# Interface Variants of a Minibinder Against a DUF2283 Domain-Containing Protein

The target was a bacterial DUF2283 domain-containing protein, and the binder was an 88-residue minibinder.

Target sequence: MKVLYDETNDILDVVFVDTDGTSGVAGYELDDGIILHVSAEWQPIQLTVVNYRRLTALPSIHFQGLARHSEDIRPRLIEIVTSPPVSAFLRLDSQSLYGHLVNPSLLEVCGSV

Starting binder sequence, the first template: MSEERRELIEAIDELLRFLEFHVAGKAEEMLEIRRAKRRLGEEDLRRIEELFRELVEIARENPFVSEEDKRRGEELFERFLRKAREYR

Modelled complex:
Amino acid sequence: MKVLYDETNDILDVVFVDTDGTSGVAGYELDDGIILHVSAEWQPIQLTVVNYRRLTALPSIHFQGLARHSEDIRPRLIEIVTSPPVSAFLRLDSQSLYGHLVNPSLLEVCGSV
Amino acid sequence: MSEERRELIEAIDELLRFLEFHVAGKAEEMLEIRRAKRRLGEEDLRRIEELFRELVEIARENPFVSEEDKRRGEELFERFLRKAREYR
């Protein structure tokens, strides 16, 4: 697992699975600027968060992007987001779809590229 | 900043937003593009073009990307190439 933080643009990328970028990856918006990439087998591949520090300063986020996905997709995404490894970076209440991002202090250990 | 430079940065950003949605596992390459975008020297532009060409090809081959979105990716790449030529 690699954690890359672009300090200049405030973009966090968490790469859960090392891949050469080949096929079989779908991107799903969880909210504005929060994108989860998932394999055809519903395995988390990457999480991208734009405006990462700004969003972590919020006490809570209503994941409306997640709510807008279809009935076929939304429960699968919720299960992934509430499970390791994604749950290490994002806390979600599966019923309300409110949650928050993990404290930036914890990410200092991961460093940036 | 010149209008050509601003338009080039916009073309790079628009293509990056597209790629962030349709390509995964290339976060280091995308970071490299963002860093090169700050400089936009000749070597930076060659590297950005090289990386975008690779990333657009990945999106083209991704079965989860619709044919409409594949065409959009090609259009965004062509726009980047035009703006890069105008900037040089």

All structures and outcomes below were computed, not measured: each verdict reflects a predicted interface, and no binding was tested.

## Helix 1, the first loop and the start of helix 2

The first mutant carried the swap E20->R. Its predicted affinity fell sharply, and the template stayed as it was. In the template, E20 lay on helix 1 and its backbone hydrogen-bonded to the target's H37. For R20, the model gave no placement reliable enough to read contacts from. The swap replaced a negative side chain with a longer, positive one, but the bond to H37 had never depended on the side chain, so the contacts left the fall unexplained.

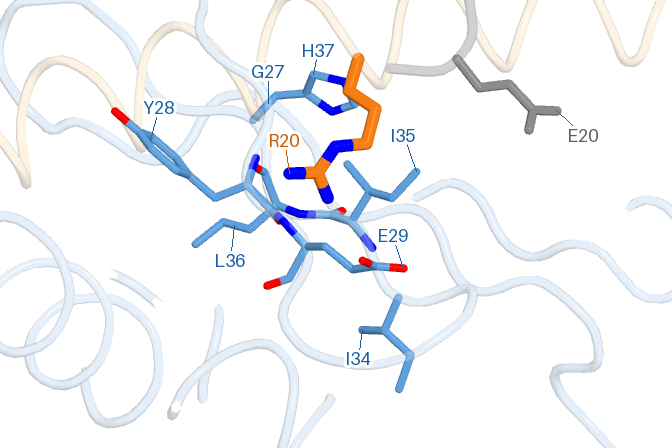
Close-up of E20->R laid onto the earlier design's pose, with the old side chain in gray, the new one in orange and target residues in blue, including G27, E29, I35 and H37. The close-ups each come from a single predicted structure, whose polar contacts are dashed; only those that persist from model to model count as bonds in the text.

Next came E28->N, on helix 2. Predicted affinity again dropped by a large margin, and the swap was not kept. E28 had formed a salt bridge with the target's K2 and rested against the target's L4. The asparagine mutant had no trustworthy pose, so its own contacts are unknown. A likely reason is that asparagine, being neutral, could not replace the charge pairing with K2, and its short polar side chain was a poor partner for L4.

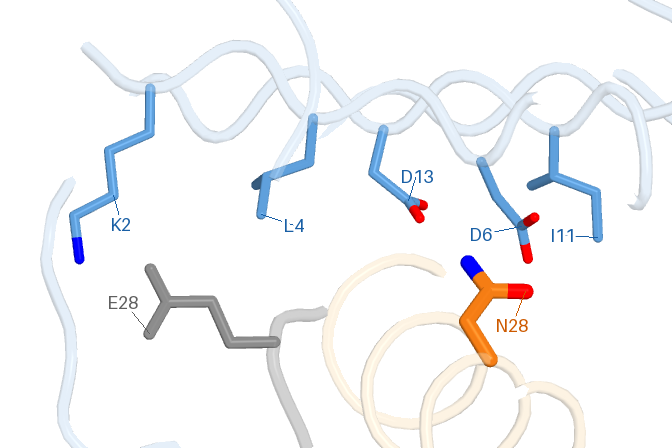
Close-up of E28->N laid onto the earlier design's pose, with target residues K2, L4, D6, I11 and D13.

In the third mutant, the swap was A24->N, in the loop between helices 1 and 2. This too brought a steep fall in predicted affinity, and A24 remained in the template. The alanine had sat against V25, H37 and Q46 of the target. With asparagine there, the computed complex was too uncertain to interpret. Asparagine is larger and more polar than alanine, and it may have fitted poorly in a spot where a small methyl group had been in contact.

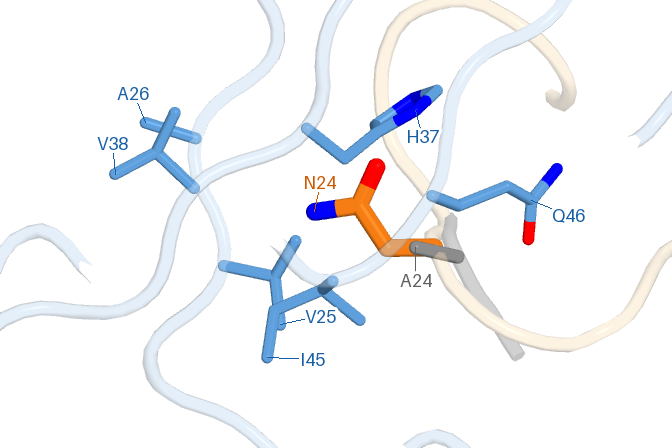
Close-up of A24->N laid onto the earlier design's pose, with target residues V25, A26, H37, V38, I45 and Q46.

## Position 21 on helix 1

The swap F21->I followed, one residue along from E20. Here predicted affinity rose by a large margin, and the mutant became the new template. F21 had packed against the target's E29 and I35. I21 touched the same two residues only lightly, along with G27 and H37, and elsewhere the binder's R38 lost its hydrogen bond to the target's T8. On contacts alone this looked like a weaker interface, so they did not account for the gain. One possibility is that the smaller, still greasy isoleucine was easier to accommodate than the bulky aromatic ring.

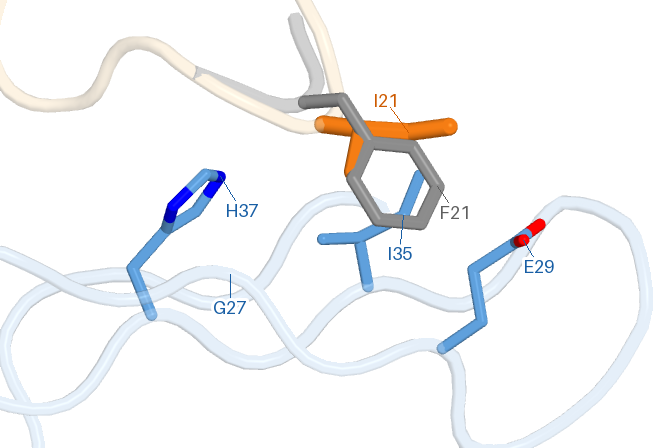
Close-up of F21->I, with target residues G27, E29, I35 and H37.

## Position 28 on helix 2

With I21 in place, E28 was modelled against the target's L4, without the earlier salt bridge to K2. Into this template went E28->R, and predicted affinity fell sharply; the swap was dropped. R28 still packed on L4, so the listed contact was unchanged. The likeliest plain difference was charge: an arginine here put a positive group in the neighborhood of the target's positive K2, where the glutamate had been negative.

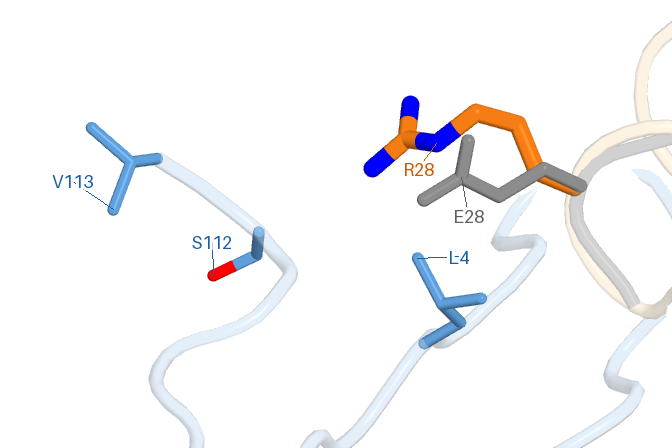
Close-up of E28->R, with target residues L4, S112 and V113.

E28->Y was tried at the same position. Predicted affinity held about level, and the template kept its glutamate. Y28 packed on L4 and also reached the target's V113, while the binder's L31 gained contact with L4. These additions brought no clear predicted benefit. Tyrosine is large and aromatic but carries no positive charge, which fits its being tolerated where arginine was not.

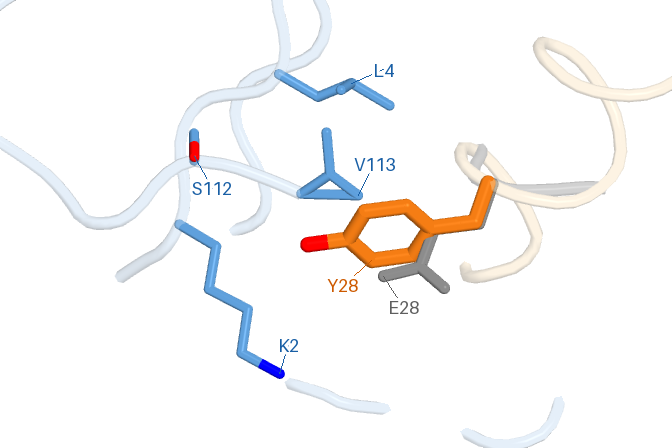
Close-up of E28->Y, with target residues K2, L4, S112 and V113.

The third swap tested here in the I21 template was E28->I, and it left predicted affinity essentially unchanged, so it was not carried forward. I28 packed on L4 just as E28 had. A greasy side chain suits a leucine neighbor, and that may have offset the loss of the glutamate's charge.

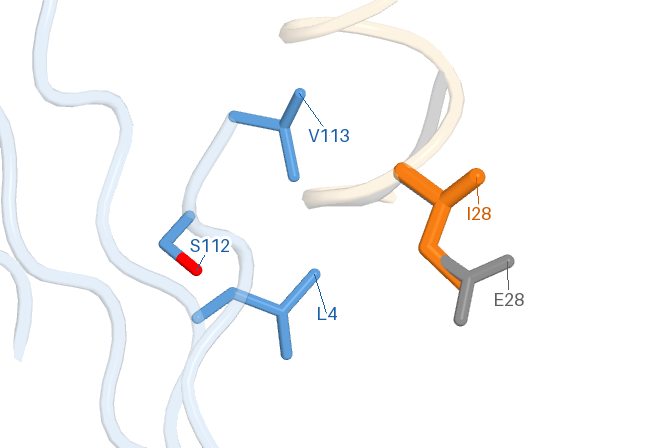
Close-up of E28->I, with target residues L4, S112 and V113.

## Helix 1, the far end of helix 2, and helix 3

The next mutant returned to helix 1 with I21->N. A large drop in predicted affinity resulted, and I21 stayed in the template. N21 still grazed the target's G27, I35 and H37, but the light contact with E29 was gone. The two side chains are similar in size, so the difference probably lay in polarity: asparagine's amide is a poorer match than isoleucine for a greasy neighbor such as I35.

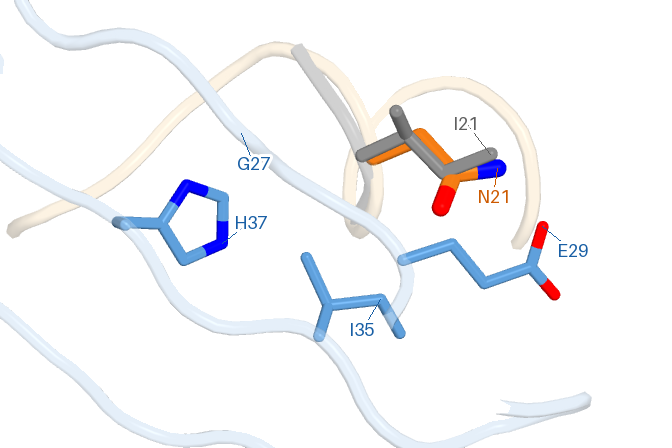
Close-up of I21->N, with target residues G27, E29, I35 and H37.

R38->I, further along helix 2, made no appreciable difference to predicted affinity, and the template was retained. R38 had packed on the target's T8, whereas I38 met it only lightly. Elsewhere, the backbone of I21 gained a hydrogen bond to the target's H37, and the binder's I58 lost its packing on the target's G21. The near-level result suggests that neither the arginine's charge nor its full contact with T8 was essential to the prediction.

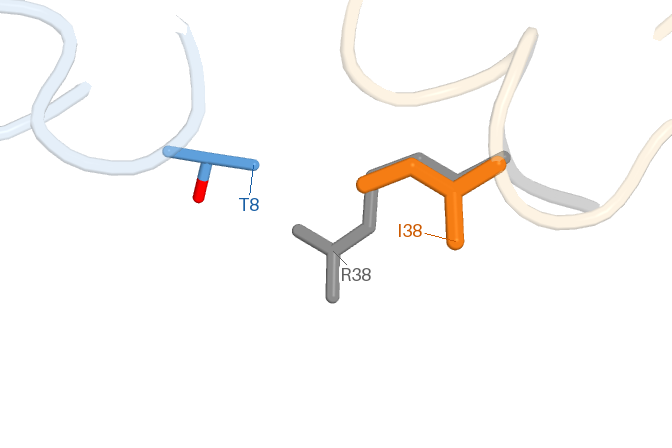
Close-up of R38->I, with target residue T8.

On helix 3, the swap was E61->L. Predicted affinity went down steeply, and E61 was kept. Neither the glutamate nor the leucine made a steady contact with the target, and the one listed change was a gain, the hydrogen bond from the backbone of I21 to H37. The contacts therefore offer no explanation. Trading a charged side chain for a greasy one could have disturbed the binder itself, but the model does not show this.

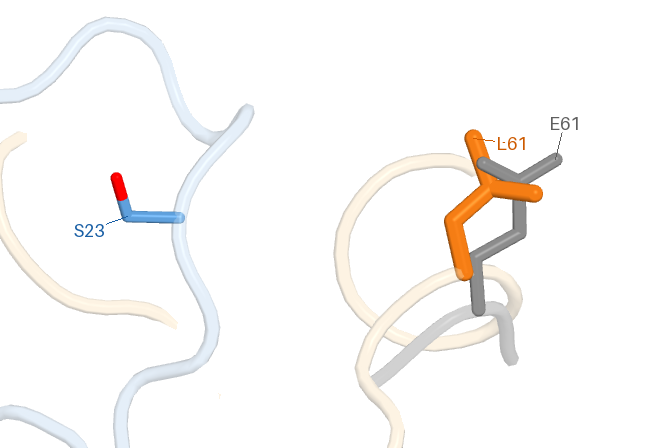
Close-up of E61->L, with target residue S23.

## Position 20 revisited, and helix 2

E20->R was then made again, this time in the template carrying I21. Predicted affinity rose clearly, though by less than with F21->I, and the mutant, with both R20 and I21, became the template. The backbone of residue 20 kept its hydrogen bond to the target's H37, and the new side chain packed on the target's V50. The long arginine may have helped by covering V50, which the glutamate had not contacted. A backbone hydrogen bond from I21 to H37 also appeared, but the same bond had accompanied R38->I and E61->L without any gain. The identical swap had fared badly beside F21, so its value seemed to depend on the residue next door.

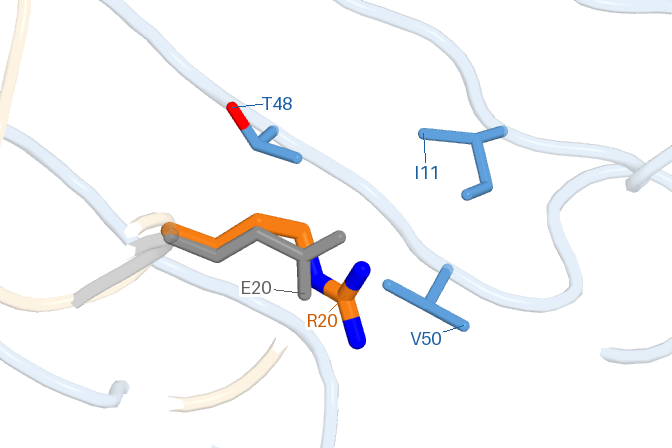
Close-up of E20->R in the I21 template, with target residues I11, T48 and V50.

R34->H, near the middle of the helix 2 contact surface, cut predicted affinity heavily and was not kept. R34 had formed a salt bridge with the target's D6 and packed on D6, N9 and I11. The histidine mutant yielded no dependable pose. Histidine is shorter than arginine and mostly uncharged at neutral pH, so it probably could not replace the pairing with D6.

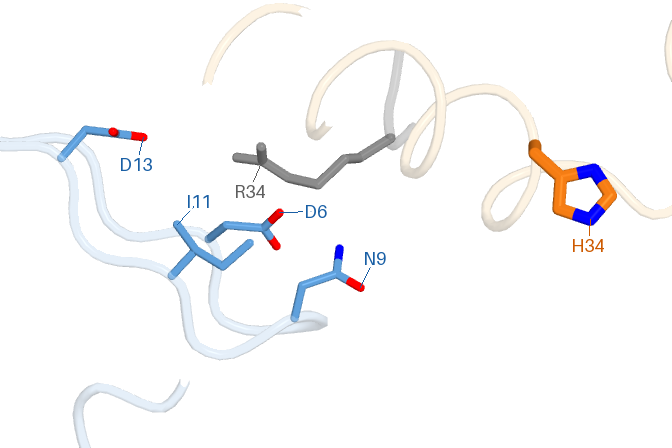
Close-up of R34->H laid onto the earlier design's pose, with target residues D6, N9, I11 and D13.

A27->R, at the start of helix 2, also sent predicted affinity sharply down, leaving A27 in the template. The alanine had packed on the target's D13. R27 kept that contact, added a salt bridge with D13 and touched L4, yet R38 lost its packing on T8 and I58 lost its packing on G21. An extra charge pair therefore did not secure a better prediction. The much larger side chain may have been hard to fit where alanine had sat close to the target.

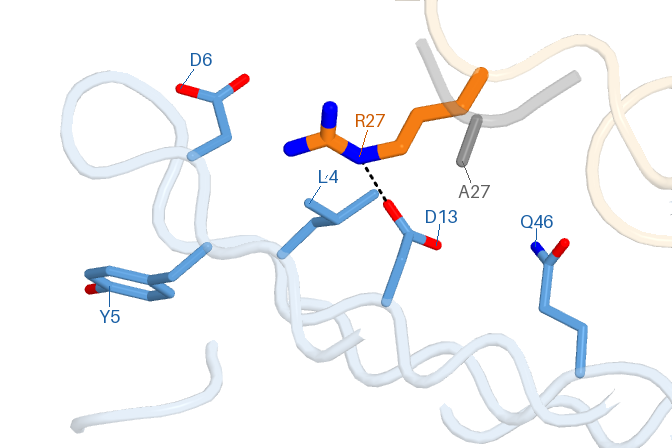
Close-up of A27->R, with target residues L4, Y5, D6, D13 and Q46.

## The second loop, helix 2 and the first loop

F64->Y, in the loop after helix 3, left predicted affinity about where it was, and the phenylalanine was retained. Both side chains packed on the target's G24, V25, A26 and A40. Tyrosine keeps the aromatic ring and adds only a hydroxyl group, which probably explains why so little changed.

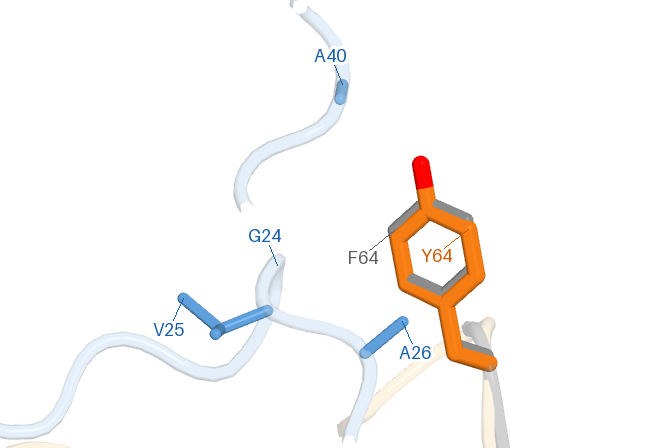
Close-up of F64->Y, with target residues G24, V25, A26 and A40.

Much the same was true of L31->M on helix 2: predicted affinity barely moved, and L31 stayed. Leucine and methionine each packed on the target's D6. They are both greasy and similar in size, so a near-neutral result is unsurprising.

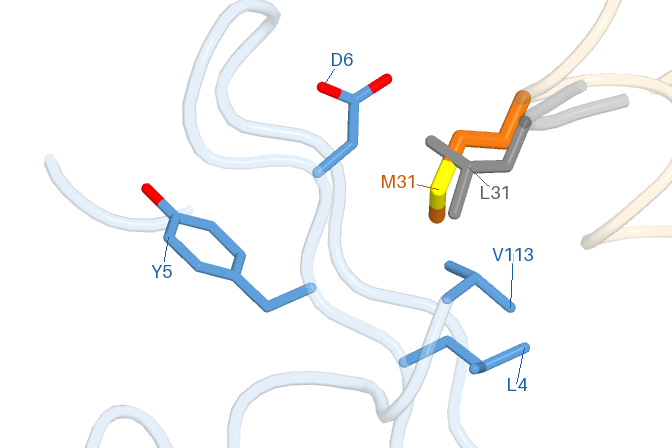
Close-up of L31->M, with target residues L4, Y5, D6 and V113.

The swap G25->H, in the first loop, produced a large fall in predicted affinity and was rejected. The backbone of G25 had hydrogen-bonded to the target's Q46. In the mutant the binder's pose shifted, H25 had no lasting contact with the target, and I58 no longer packed on G21. Glycine has no side chain, so the bulk of histidine may have been incompatible with the original close approach.

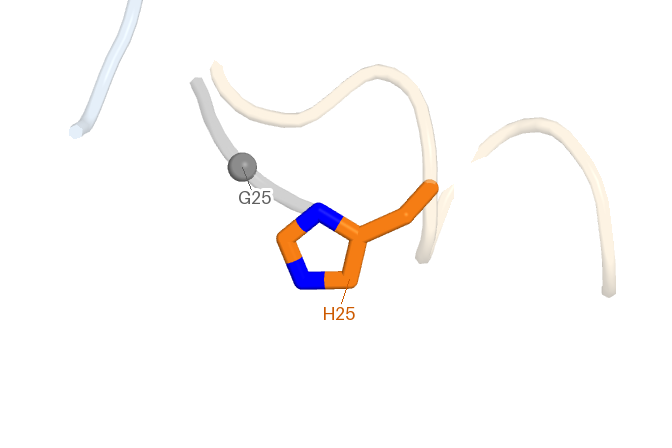
Close-up of G25->H with the old binder laid onto the new pose, where no target residue is close enough to be drawn.

R34->W brought the trials back to the middle of helix 2. Predicted affinity dropped steeply once more, and R34 remained. As with histidine, the model found no pose firm enough to interpret. Tryptophan is large and can pack, but it has no charge to pair with the target's D6, which is the simplest reason consistent with both failed swaps.

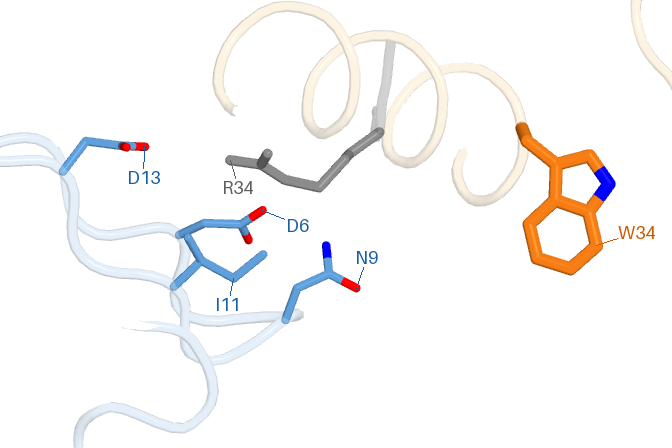
Close-up of R34->W laid onto the earlier design's pose, with target residues D6, N9, I11 and D13.

## The best design

The best design was the template holding E20->R/F21->I, whose predicted affinity was far above that of the starting binder.

Final binder sequence: MSEERRELIEAIDELLRFLRIHVAGKAEEMLEIRRAKRRLGEEDLRRIEELFRELVEIARENPFVSEEDKRRGEELFERFLRKAREYR

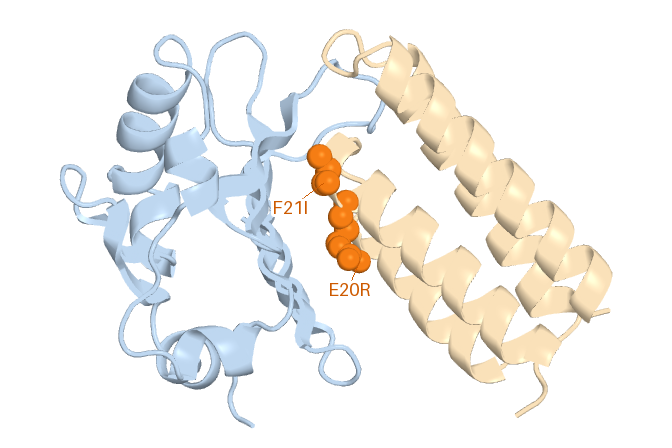
The whole final complex, with the target in pale blue, the binder in pale orange and the side chains that differ from the start shown as orange spheres.

## What this target wants from a binder

The predictions favored an arginine at position 34, set against the target's D6, N9 and I11; neither histidine nor tryptophan could stand in for it. Position 21 favored a medium-sized greasy side chain near E29 and I35, with isoleucine ahead of phenylalanine and asparagine disfavored. Arginine at position 20 was favored only beside I21, where it covered V50.

The first loop and the start of helix 2 favored small residues: G25 beside Q46, A24 beside V25 and H37, and A27 beside D13. Each was tested with only one larger replacement, and A24 only in the starting template, so the limits are not mapped. At position 28, near L4 and K2, glutamate, tyrosine and isoleucine were about equal, while arginine was disfavored; asparagine also did badly, though only beside F21.

Some positions were more forgiving. Position 64 accepted either aromatic ring against G24, V25, A26 and A40, position 31 accepted leucine or methionine near D6, and position 38 accepted arginine or isoleucine by T8. E61 was best left alone, for reasons the contacts do not reveal. I58, N62 and P63 also touched the target in the final model, but they were never varied, so their importance remains open.

Overall, the predictions advised against bulk in the first loop, against losing the positive charge at position 34, and against judging a swap by its number of new contacts, since A27->R gained a salt bridge and still fell.